Engineer: The site on peptide deformylase mixes hydrophobic patches with charged side chains and exposed backbone, so a binder must cover nonpolar surface while satisfying polar groups.

The target sequence is: MTAIVKINHPALRQIAKVVDPKTIGTAELNDILKKMSVALLACDDGVALAAPQIGLPLRIFIVSHRLFDDNDTKDIVFINPEITRLAKTKVILDEGCLSVPGSYGKTKRAPKATVTALDETGRRFTWSGTGLMAQIFQHETDHLNGILFSDHATDLKNHFPDEPKI

The starting 74-residue minibinder is: VVVVSVRPLTEEQRRQLDELKAFLRAEHGVEVTYDEERLVLILRPDDDHDPERARQAEVLLRAFVYMNSRPFRI

The two are predicted to dock like this:
Amino acid sequence: MTAIVKINHPALRQIAKVVDPKTIGTAELNDILKKMSVALLACDDGVALAAPQIGLPLRIFIVSHRLFDDNDTKDIVFINPEITRLAKTKVILDEGCLSVPGSYGKTKRAPKATVTALDETGRRFTWSGTGLMAQIFQHETDHLNGILFSDHATDLKNHFPDEPKI
Amino acid sequence: VVVVSVRPLTEEQRRQLDELKAFLRAEHGVEVTYDEERLVLILRPDDDHDPERARQAEVLLRAFVYMNSRPFRI
């Protein structure tokens, strides 16, 4: 079982390395994706994970299938993701991170973000997101650049806020 | 056609749903309606929709419902 690394782990502070697209579809890269999915699934409240959070400074993040289908749907894979558009406005959101346990805070995020990436078959895709997905795109991309939400969050608390956030 | 069950939405969540509906129509070519009596959101792609855009739109709609129903960590 691959453990999620915590705030002091060096991989969380590195600039993650670009994945060579020729490695997509190999047993080695597929094993990494499986380890990420297993680690994310083990966290009941986890919705996304970046490869640095399992100690691998690679430009990969995934989004949990629990957001949209618990049964036959695979996690969504983002290899070499790049945010190509951000809304100019910011909204204040509640945010937590699997690598910063016991800590929730307020962050300023763009309410809309567009990402381009390669999927697990090496195909390029573009996704314009809003709401939680836009937050995920920004949070996970920050992980690939050595940035934790706690670097800029305010009002840090040790539990999730009482009211649901949008 | 996709049908997603929801809890009753607050006034603020309804405004956010209106923004999401506009975003999905513009960016993904899908129509979302809210059936308040059945407590469901109904997603209908345009006749000539891009299947990838429609799948992305479904994920965005389900993420909207998910964030309204439980705590989460990223």
């Amino acid at each position: 079982m691959t453990a999620i690394v915590k705030i002091n782990h060096p991989a969380l502070r590195q600039i993650a390395k670009v994945v060579d697209p020729k490695t997509i579809g190999t047993a080695e890269l597929n094993d990494i994706l499986k380890k990420m999915s297993v680690a994310l699934l083990a966290c009941d409240d986890g919705v996304a994970l970046a490869a640095p959070q399992i100690g691998l400074p690679l430009r990969i993040f995934i989004v949990s299938h629990r957001l949209f289908d618990d049964n036959d749907t695979k996690d969504i894979v983002f290899i070499n993701p790049e945010i190509t558009r951000l809304a100019k406005t910011k909204v204040i959101l509640d945010e937590g991170c699997l690598s910063v346990p016991g800590s929730y805070g307020k962050t300023k995020r763009a309410p809309k973000a567009t990402v381009t990436a390669l999927d697990e078959t090496g195909r390029r895709f573009t996704w314009s997101g809003t709401g939680l997905m836009a937050q995920i795109f920004q949070h996970e991309t920050d992980h690939l650049n050595g940035i934790l939400f706690s670097d800029h969050a305010t009002d840090l608390k040790n539990h999730f806020p009482d009211e649901p956030k949008i | 056609v996709v049908v997603v069950s929801v809890r009753p939405l607050t006034e603020e969540q309804r405004r956010q749903l209106d923004e999401l509906k506009a975003f999905l129509r513009a960016e993904h070519g899908v129509e979302v309606t809210y059936d308040e009596e059945r407590l469901v959101l109904i997603l209908r792609p345009d006749d000539d929709h891009d299947p990838e855009r429609a799948r992305q739109a479904e994920v965005l709609l389900r993420a909207f419902v998910y964030m309204n129903s439980r705590p989460f960590r990223i």

Analyst: All structures and outcomes here are computed rather than measured. Each step is compared with the parent sequence, the best design so far.

Engineer: If we introduce leucine 20 to phenylalanine, glutamate 52 to isoleucine and alanine 63 to tryptophan, should we expect improvement?

Analyst: No, expect a large decline. Binder Ala63 touches target Leu132, whereas tryptophan also reaches Val47, Leu67 and Met133, possibly crowding the helix against the target. Position 52 also loses its salt bridge to target Arg123, so the cause is not isolated.

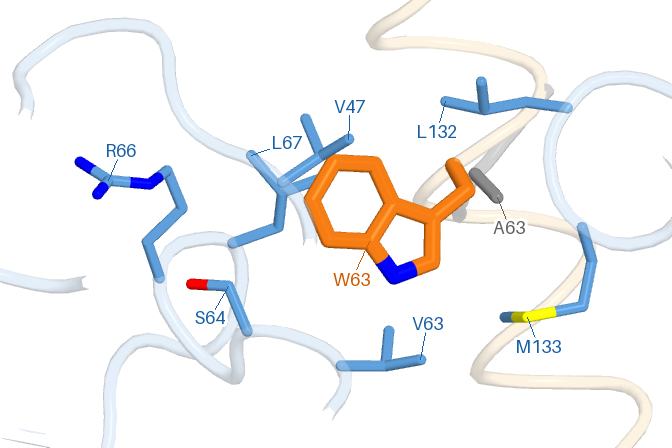
Alanine 63 to tryptophan, old side chain gray and new orange, with target residues including Val47, Leu67 and Leu132 in blue. Each close-up shows one of several predicted models, with close polar atoms joined by dashes; the text follows the consensus of the predictions, so the two can differ.

Engineer: After phenylalanine 72 to tryptophan, how well does it bind?

Analyst: Probably about as well as before. The larger ring keeps target Val47, Leu132 and Phe160 and adds Gln135, with no predicted benefit.

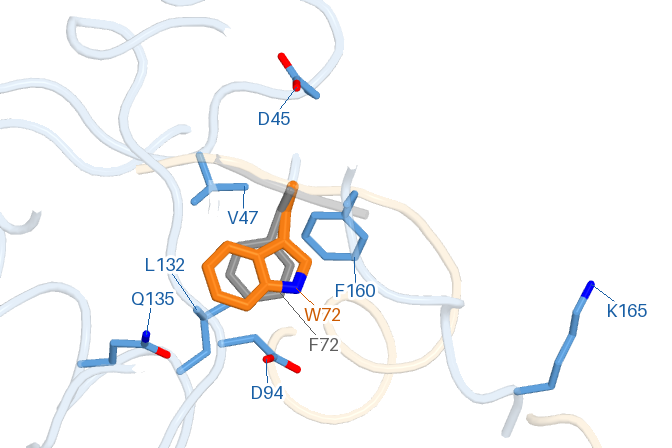
Phenylalanine 72 to tryptophan, with target Val47, Leu132, Gln135 and Phe160.

Engineer: Can phenylalanine 72 to leucine be regarded as beneficial?

Analyst: No, it is predicted to be strongly detrimental. Leucine keeps target Val47 but loses Leu132 and Phe160. Spanning this patch seems to take an aromatic ring.

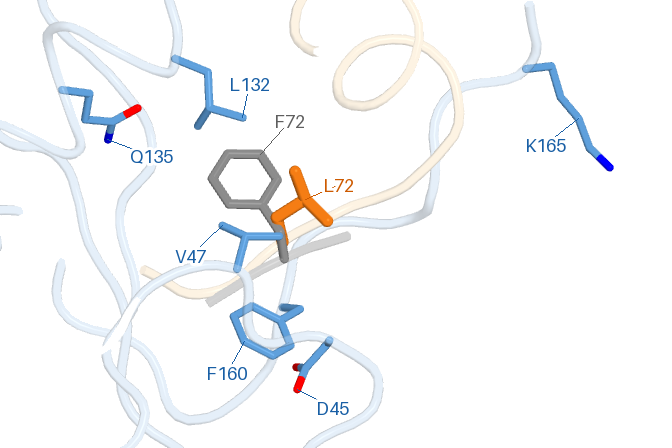
Phenylalanine 72 to leucine, with target Val47, Leu132 and Phe160.

Engineer: Should glutamine 13 to methionine, phenylalanine 23 to leucine and arginine 53 to leucine improve the binder?

Analyst: No, expect a decline. Position 13 leaves target Ile166, and position 53 loses its hydrogen bond to the target's Thr126 backbone. Binder Leu23 retains the ring's partners, though any of these mutations could contribute.

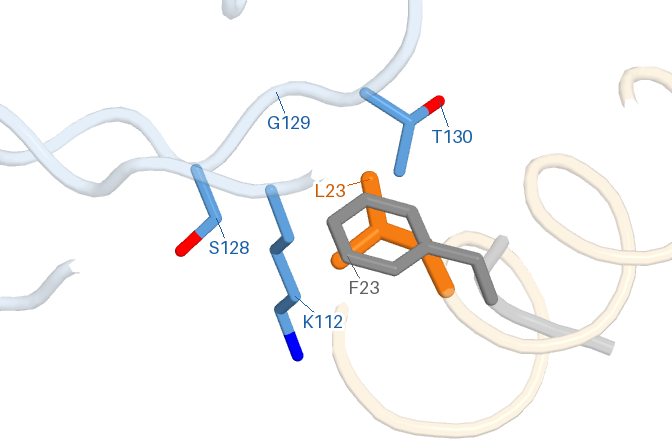
Phenylalanine 23 to leucine, with target Lys112, Ser128, Gly129 and Thr130.

Engineer: How well does it bind after methionine 67 to alanine?

Analyst: Probably better than before, and this becomes the parent sequence. Both side chains touch target Leu132, and binder Glu52 loses its salt bridge, so the contacts do not explain the predicted gain. Alanine favors helices and may fit more easily.

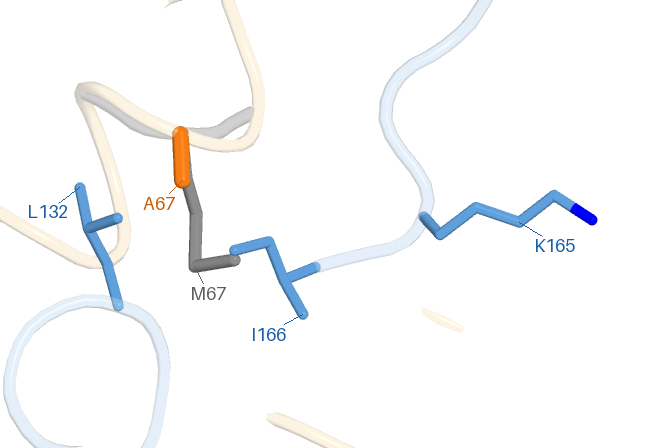
Methionine 67 to alanine, with target Leu132, Lys165 and Ile166.

Engineer: Is asparagine 68 to glutamine beneficial?

Analyst: No, it is predicted to be inconsequential. Asparagine grazes target Pro164 and Ile166, and glutamine only Pro164, suggesting a peripheral position.

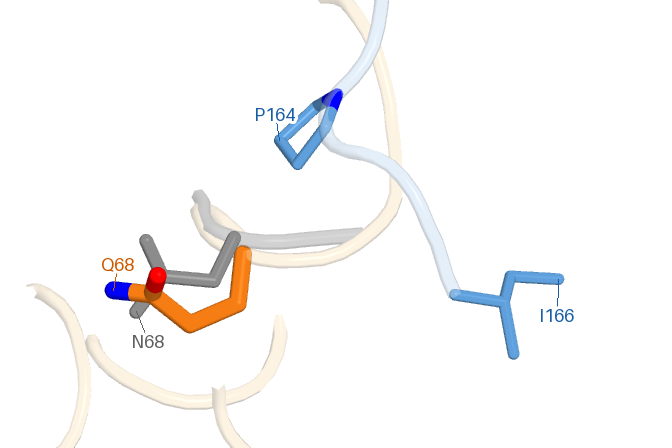
Asparagine 68 to glutamine, with target Pro164 and Ile166.

Engineer: Should we expect a gain from phenylalanine 23 to tyrosine, glutamate 52 to arginine and valine 59 to threonine?

Analyst: No, expect a steep decline. Tyrosine adds hydrogen bonds to the target backbone at Ser128 and Gly129, and arginine pairs with target Asp119. Threonine, however, loses target Ile76 and puts a hydroxyl among hydrophobic groups. That may be costly, but this step cannot separate the effects.

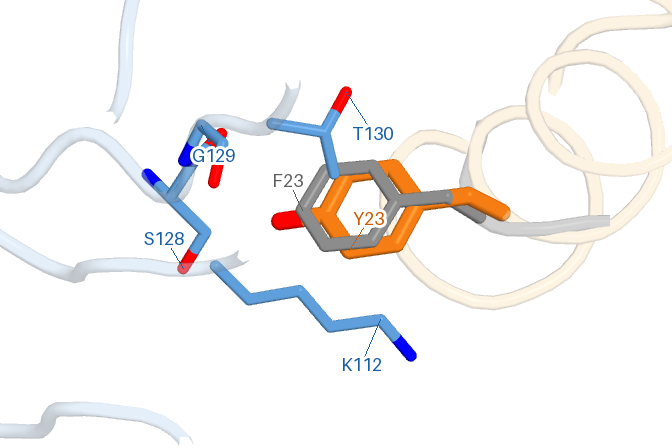
Phenylalanine 23 to tyrosine, with target Lys112, Ser128 and Gly129.

Engineer: After glutamate 31 to aspartate, how does it bind?

Analyst: Predicted binding is about the same. Neither side chain at this strand position makes lasting contact with the target.

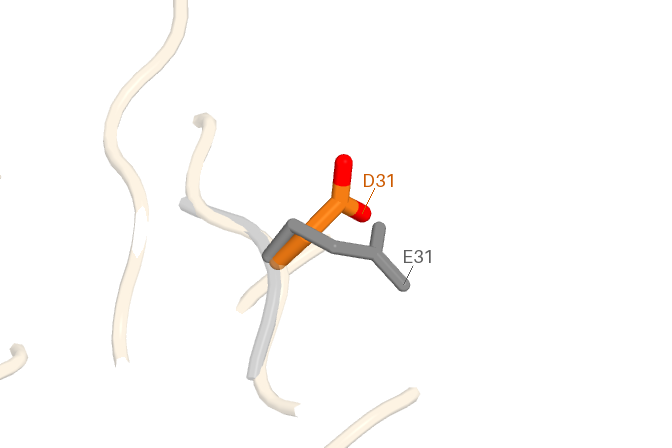
Glutamate 31 to aspartate, with no target residue near enough to draw.

Engineer: Do phenylalanine 23 to asparagine, arginine 55 to glutamate and arginine 62 to alanine help engagement?

Analyst: No, they are predicted to be severely detrimental. The binder cannot be placed reliably, so its new contacts are unknown. Removing the ring beside target Gly129 and the arginine lying against target Phe68 could both matter.

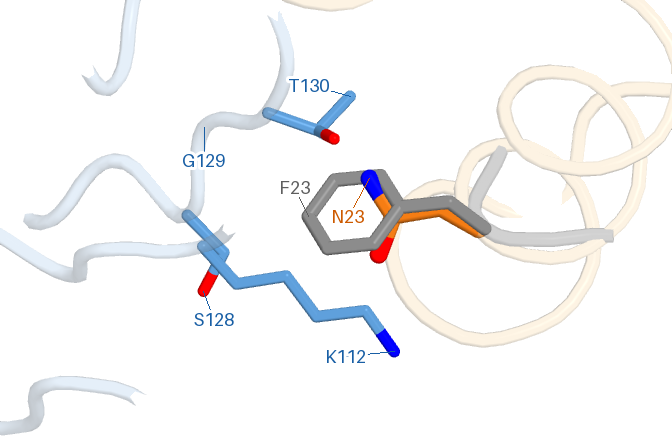
Phenylalanine 23 to asparagine, overlaid on the parent's pose, with target Lys112, Ser128 and Gly129.

Engineer: If we introduce leucine 60 to tryptophan, should the binder improve?

Analyst: No, expect a large decline. Tryptophan keeps target Gly129 and Met133 and adds Trp127, Ser128 and Phe137, but binder Glu27 and His28 lose their hydrogen bonds to target Ser128. Its bulk appears to displace the neighboring helix.

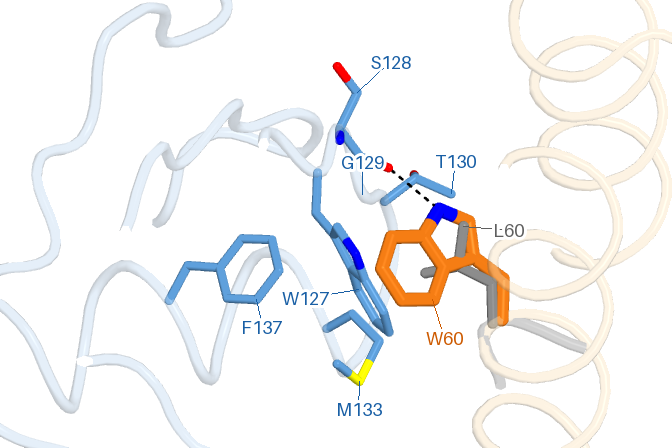
Leucine 60 to tryptophan, with target Trp127, Ser128, Met133 and Phe137.

Engineer: How does it bind after arginine 55 to tyrosine?

Analyst: Probably about as well as before. Arginine only brushes target Phe68 and Thr73, while tyrosine rests against Phe68 and Trp127, yet the added packing brings no predicted advantage.

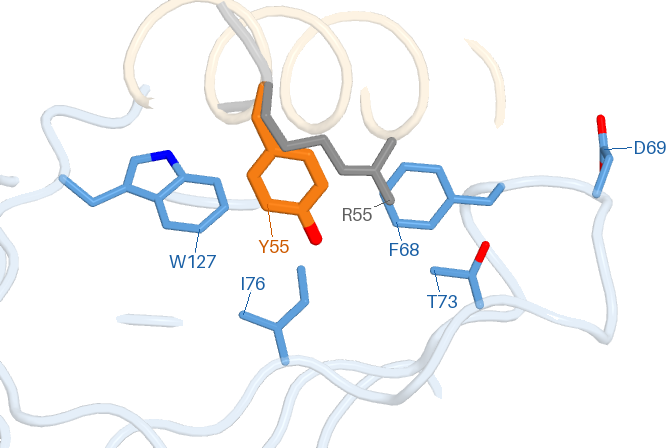
Arginine 55 to tyrosine, with target Phe68, Thr73 and Trp127.

Engineer: Can isoleucine 74 to valine be considered beneficial?

Analyst: No, it is predicted to make little difference. Valine keeps target His139 and the backbone hydrogen bond to Gly96, trading the other contacts for target Val47 and Glu95. A smaller branched side chain seems acceptable here.

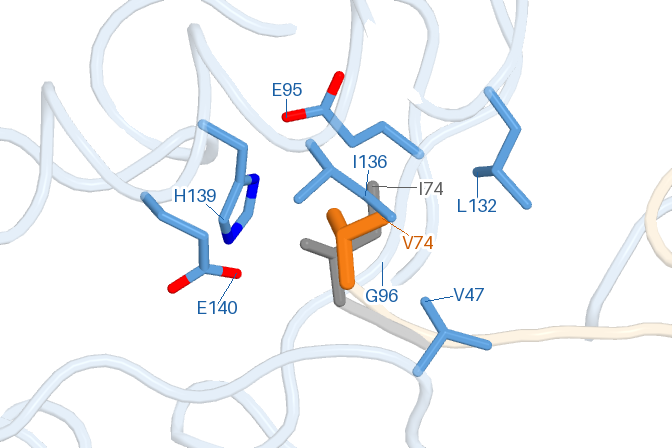
Isoleucine 74 to valine, with target Val47, Glu95, Gly96 and His139.

Engineer: Should glutamine 16 to asparagine, arginine 55 to isoleucine and alanine 67 to leucine bring improvement?

Analyst: No, expect a sharp decline. Position 16 loosens from target Ile166, position 55 has no lasting partner, and leucine still touches target Leu132. A preference for small residues at 67 would fit the earlier alanine result, but is not isolated here.

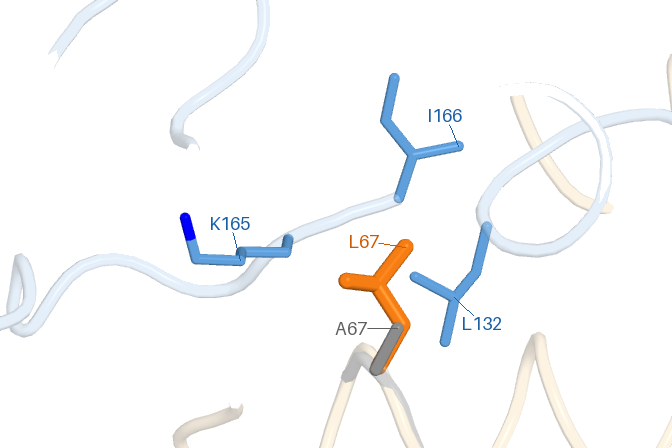
Alanine 67 to leucine, with target Leu132, Lys165 and Ile166.

Engineer: After valine 59 to alanine, how well does it bind?

Analyst: Less well, the prediction says. Valine nestles among target Phe68, Ile76, Trp127 and Met133. Alanine loses Ile76 and Met133, probably leaving this hydrophobic pocket underfilled.

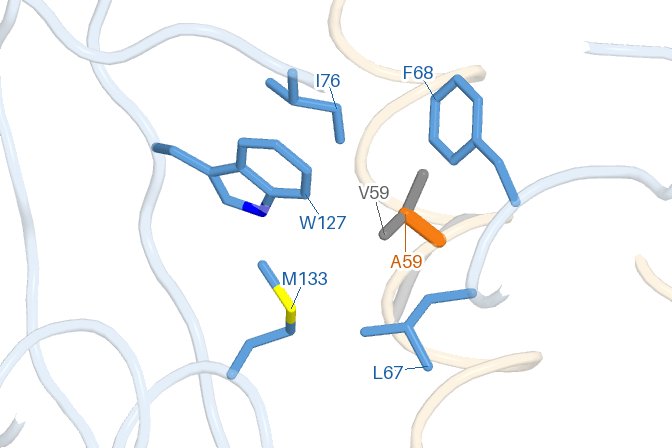
Valine 59 to alanine, with target Phe68, Ile76, Trp127 and Met133.

Engineer: Does phenylalanine 23 to methionine benefit engagement?

Analyst: No, it is predicted to be highly detrimental. Methionine keeps target Lys112 and Thr130 but loses Ser128 and Gly129, and the hydrogen bonds from binder Glu27 and His28 to that serine disappear. A flat ring may both cover this backbone and steady its neighbors.

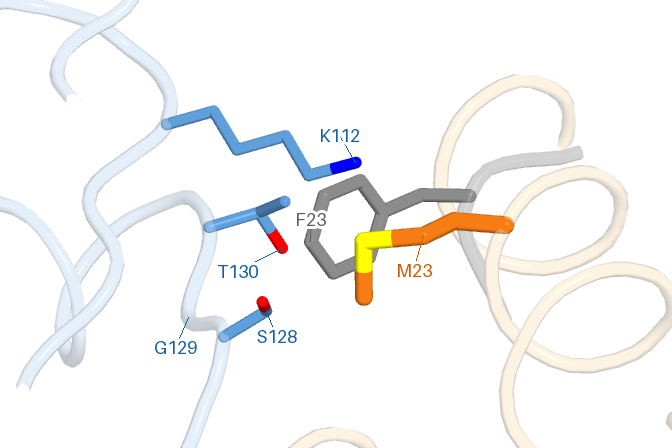
Phenylalanine 23 to methionine, with target Lys112, Ser128, Gly129 and Thr130.

Engineer: With arginine 53 to lysine, arginine 55 to glutamine and isoleucine 74 to tryptophan, should we expect improvement?

Analyst: No, expect a large decline. Lysine preserves the hydrogen bond to target Thr126, and glutamine finds no stable partner. Tryptophan gains target Ala48 and Leu132, among others, but loses the Gly96 backbone bond, while binder Phe72 leaves target Phe160. Crowding of the tail is one possible cause.

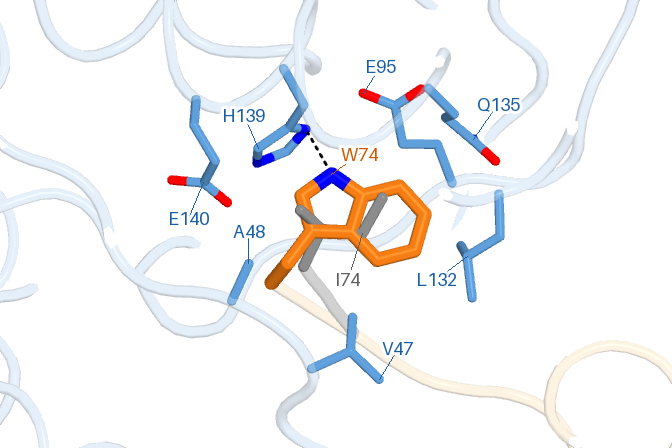
Isoleucine 74 to tryptophan, with target Ala48, Leu132 and His139.

Engineer: How does it bind after tyrosine 66 to aspartate?

Analyst: Probably far less well, and no reliable complex is predicted. Tyrosine lies against target Val47, Arg66 and Leu67. A short, charged side chain presumably cannot replace that packing.

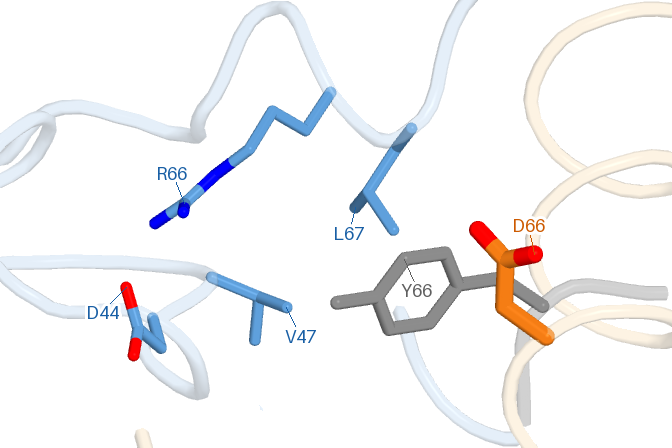
Tyrosine 66 to aspartate, with target Asp44, Val47, Arg66 and Leu67.

Engineer: Can leucine 20 to valine, arginine 55 to tryptophan and leucine 60 to asparagine be regarded as beneficial?

Analyst: Yes, a benefit is predicted, and this becomes the parent sequence. Position 55 goes from glancing contact to packing against target Ile76 and Trp127. Asparagine keeps target Met133 and adds a hydrogen bond to the Thr130 backbone, while position 20 stays marginal. Binder Glu52 regains its salt bridge as binder Arg53 loses its hydrogen bond. No single mutation can be credited.

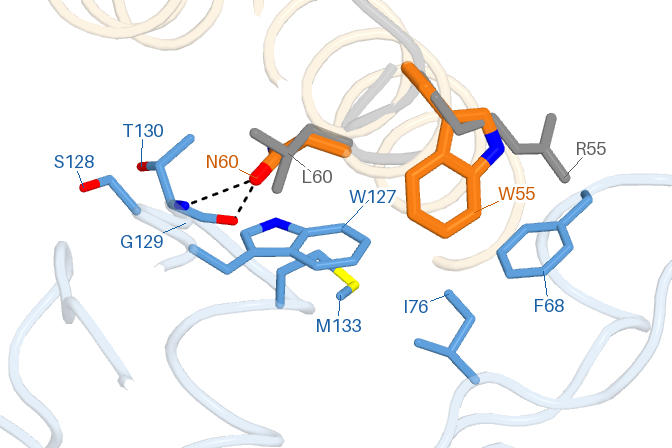
Leucine 60 to asparagine and arginine 55 to tryptophan, with target Ile76, Trp127, Thr130 and Met133.

Engineer: Should arginine 7 to lysine, serine 69 to alanine and isoleucine 74 to proline improve it?

Analyst: No, expect a decline. Positions 7 and 69 lose faint contacts with target Ile166. Proline, which lacks an amide hydrogen, touches target Gly96 but loses the backbone's bonds to Gly96, Leu98 and His139, a plausible though unproven cause.

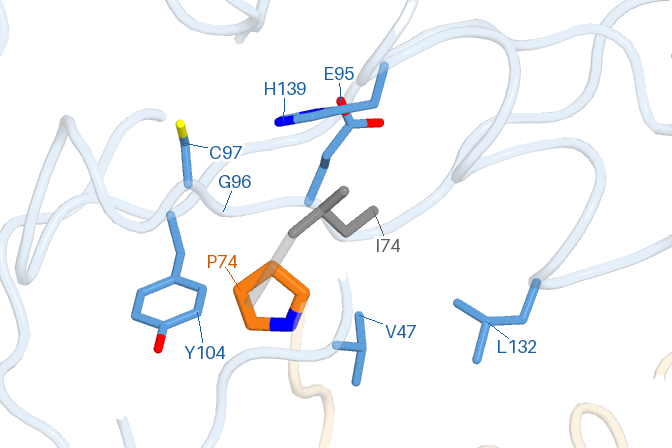
Isoleucine 74 to proline, with target Gly96, Cys97 and His139.

Engineer: Which design comes out best overall?

Analyst: The predictions favor methionine 67 to alanine together with leucine 20 to valine, arginine 55 to tryptophan and leucine 60 to asparagine, and this interface is modelled with confidence.

The sequence is: VVVVSVRPLTEEQRRQLDEVKAFLRAEHGVEVTYDEERLVLILRPDDDHDPERAWQAEVNLRAFVYANSRPFRI

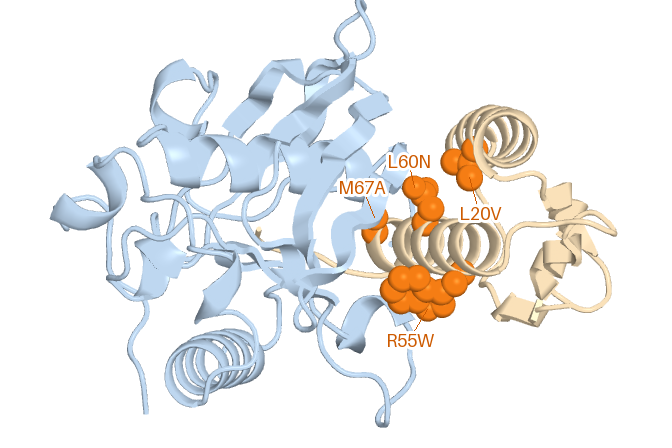
The final complex, target pale blue and binder pale orange, with side chains changed from the start as orange spheres.

Engineer: What does this target want from a binder?

Analyst: The predictions favor aromatic rings at binder position 23, over target Ser128 and Gly129; at 66, against target Val47 and Leu67; and at 72, spanning target Val47, Leu132 and Phe160. They favor valine filling the pocket at 59, alanine at 67, and isoleucine or valine at 74, with the tail bonded to the target backbone. Binder Arg73 also pairs with target Asp45, though no step tests it. Binder Trp55 and Asn60, offering aromatic packing and a hydrogen bond, are favored as a set with Val20.

They disfavor removing those rings, shrinking position 59 or putting tryptophan at 60. Less certainly, they disfavor bulk at 63 and tryptophan or proline at 74. Extra contacts alone do not ensure better predicted binding, especially when existing hydrogen bonds are lost.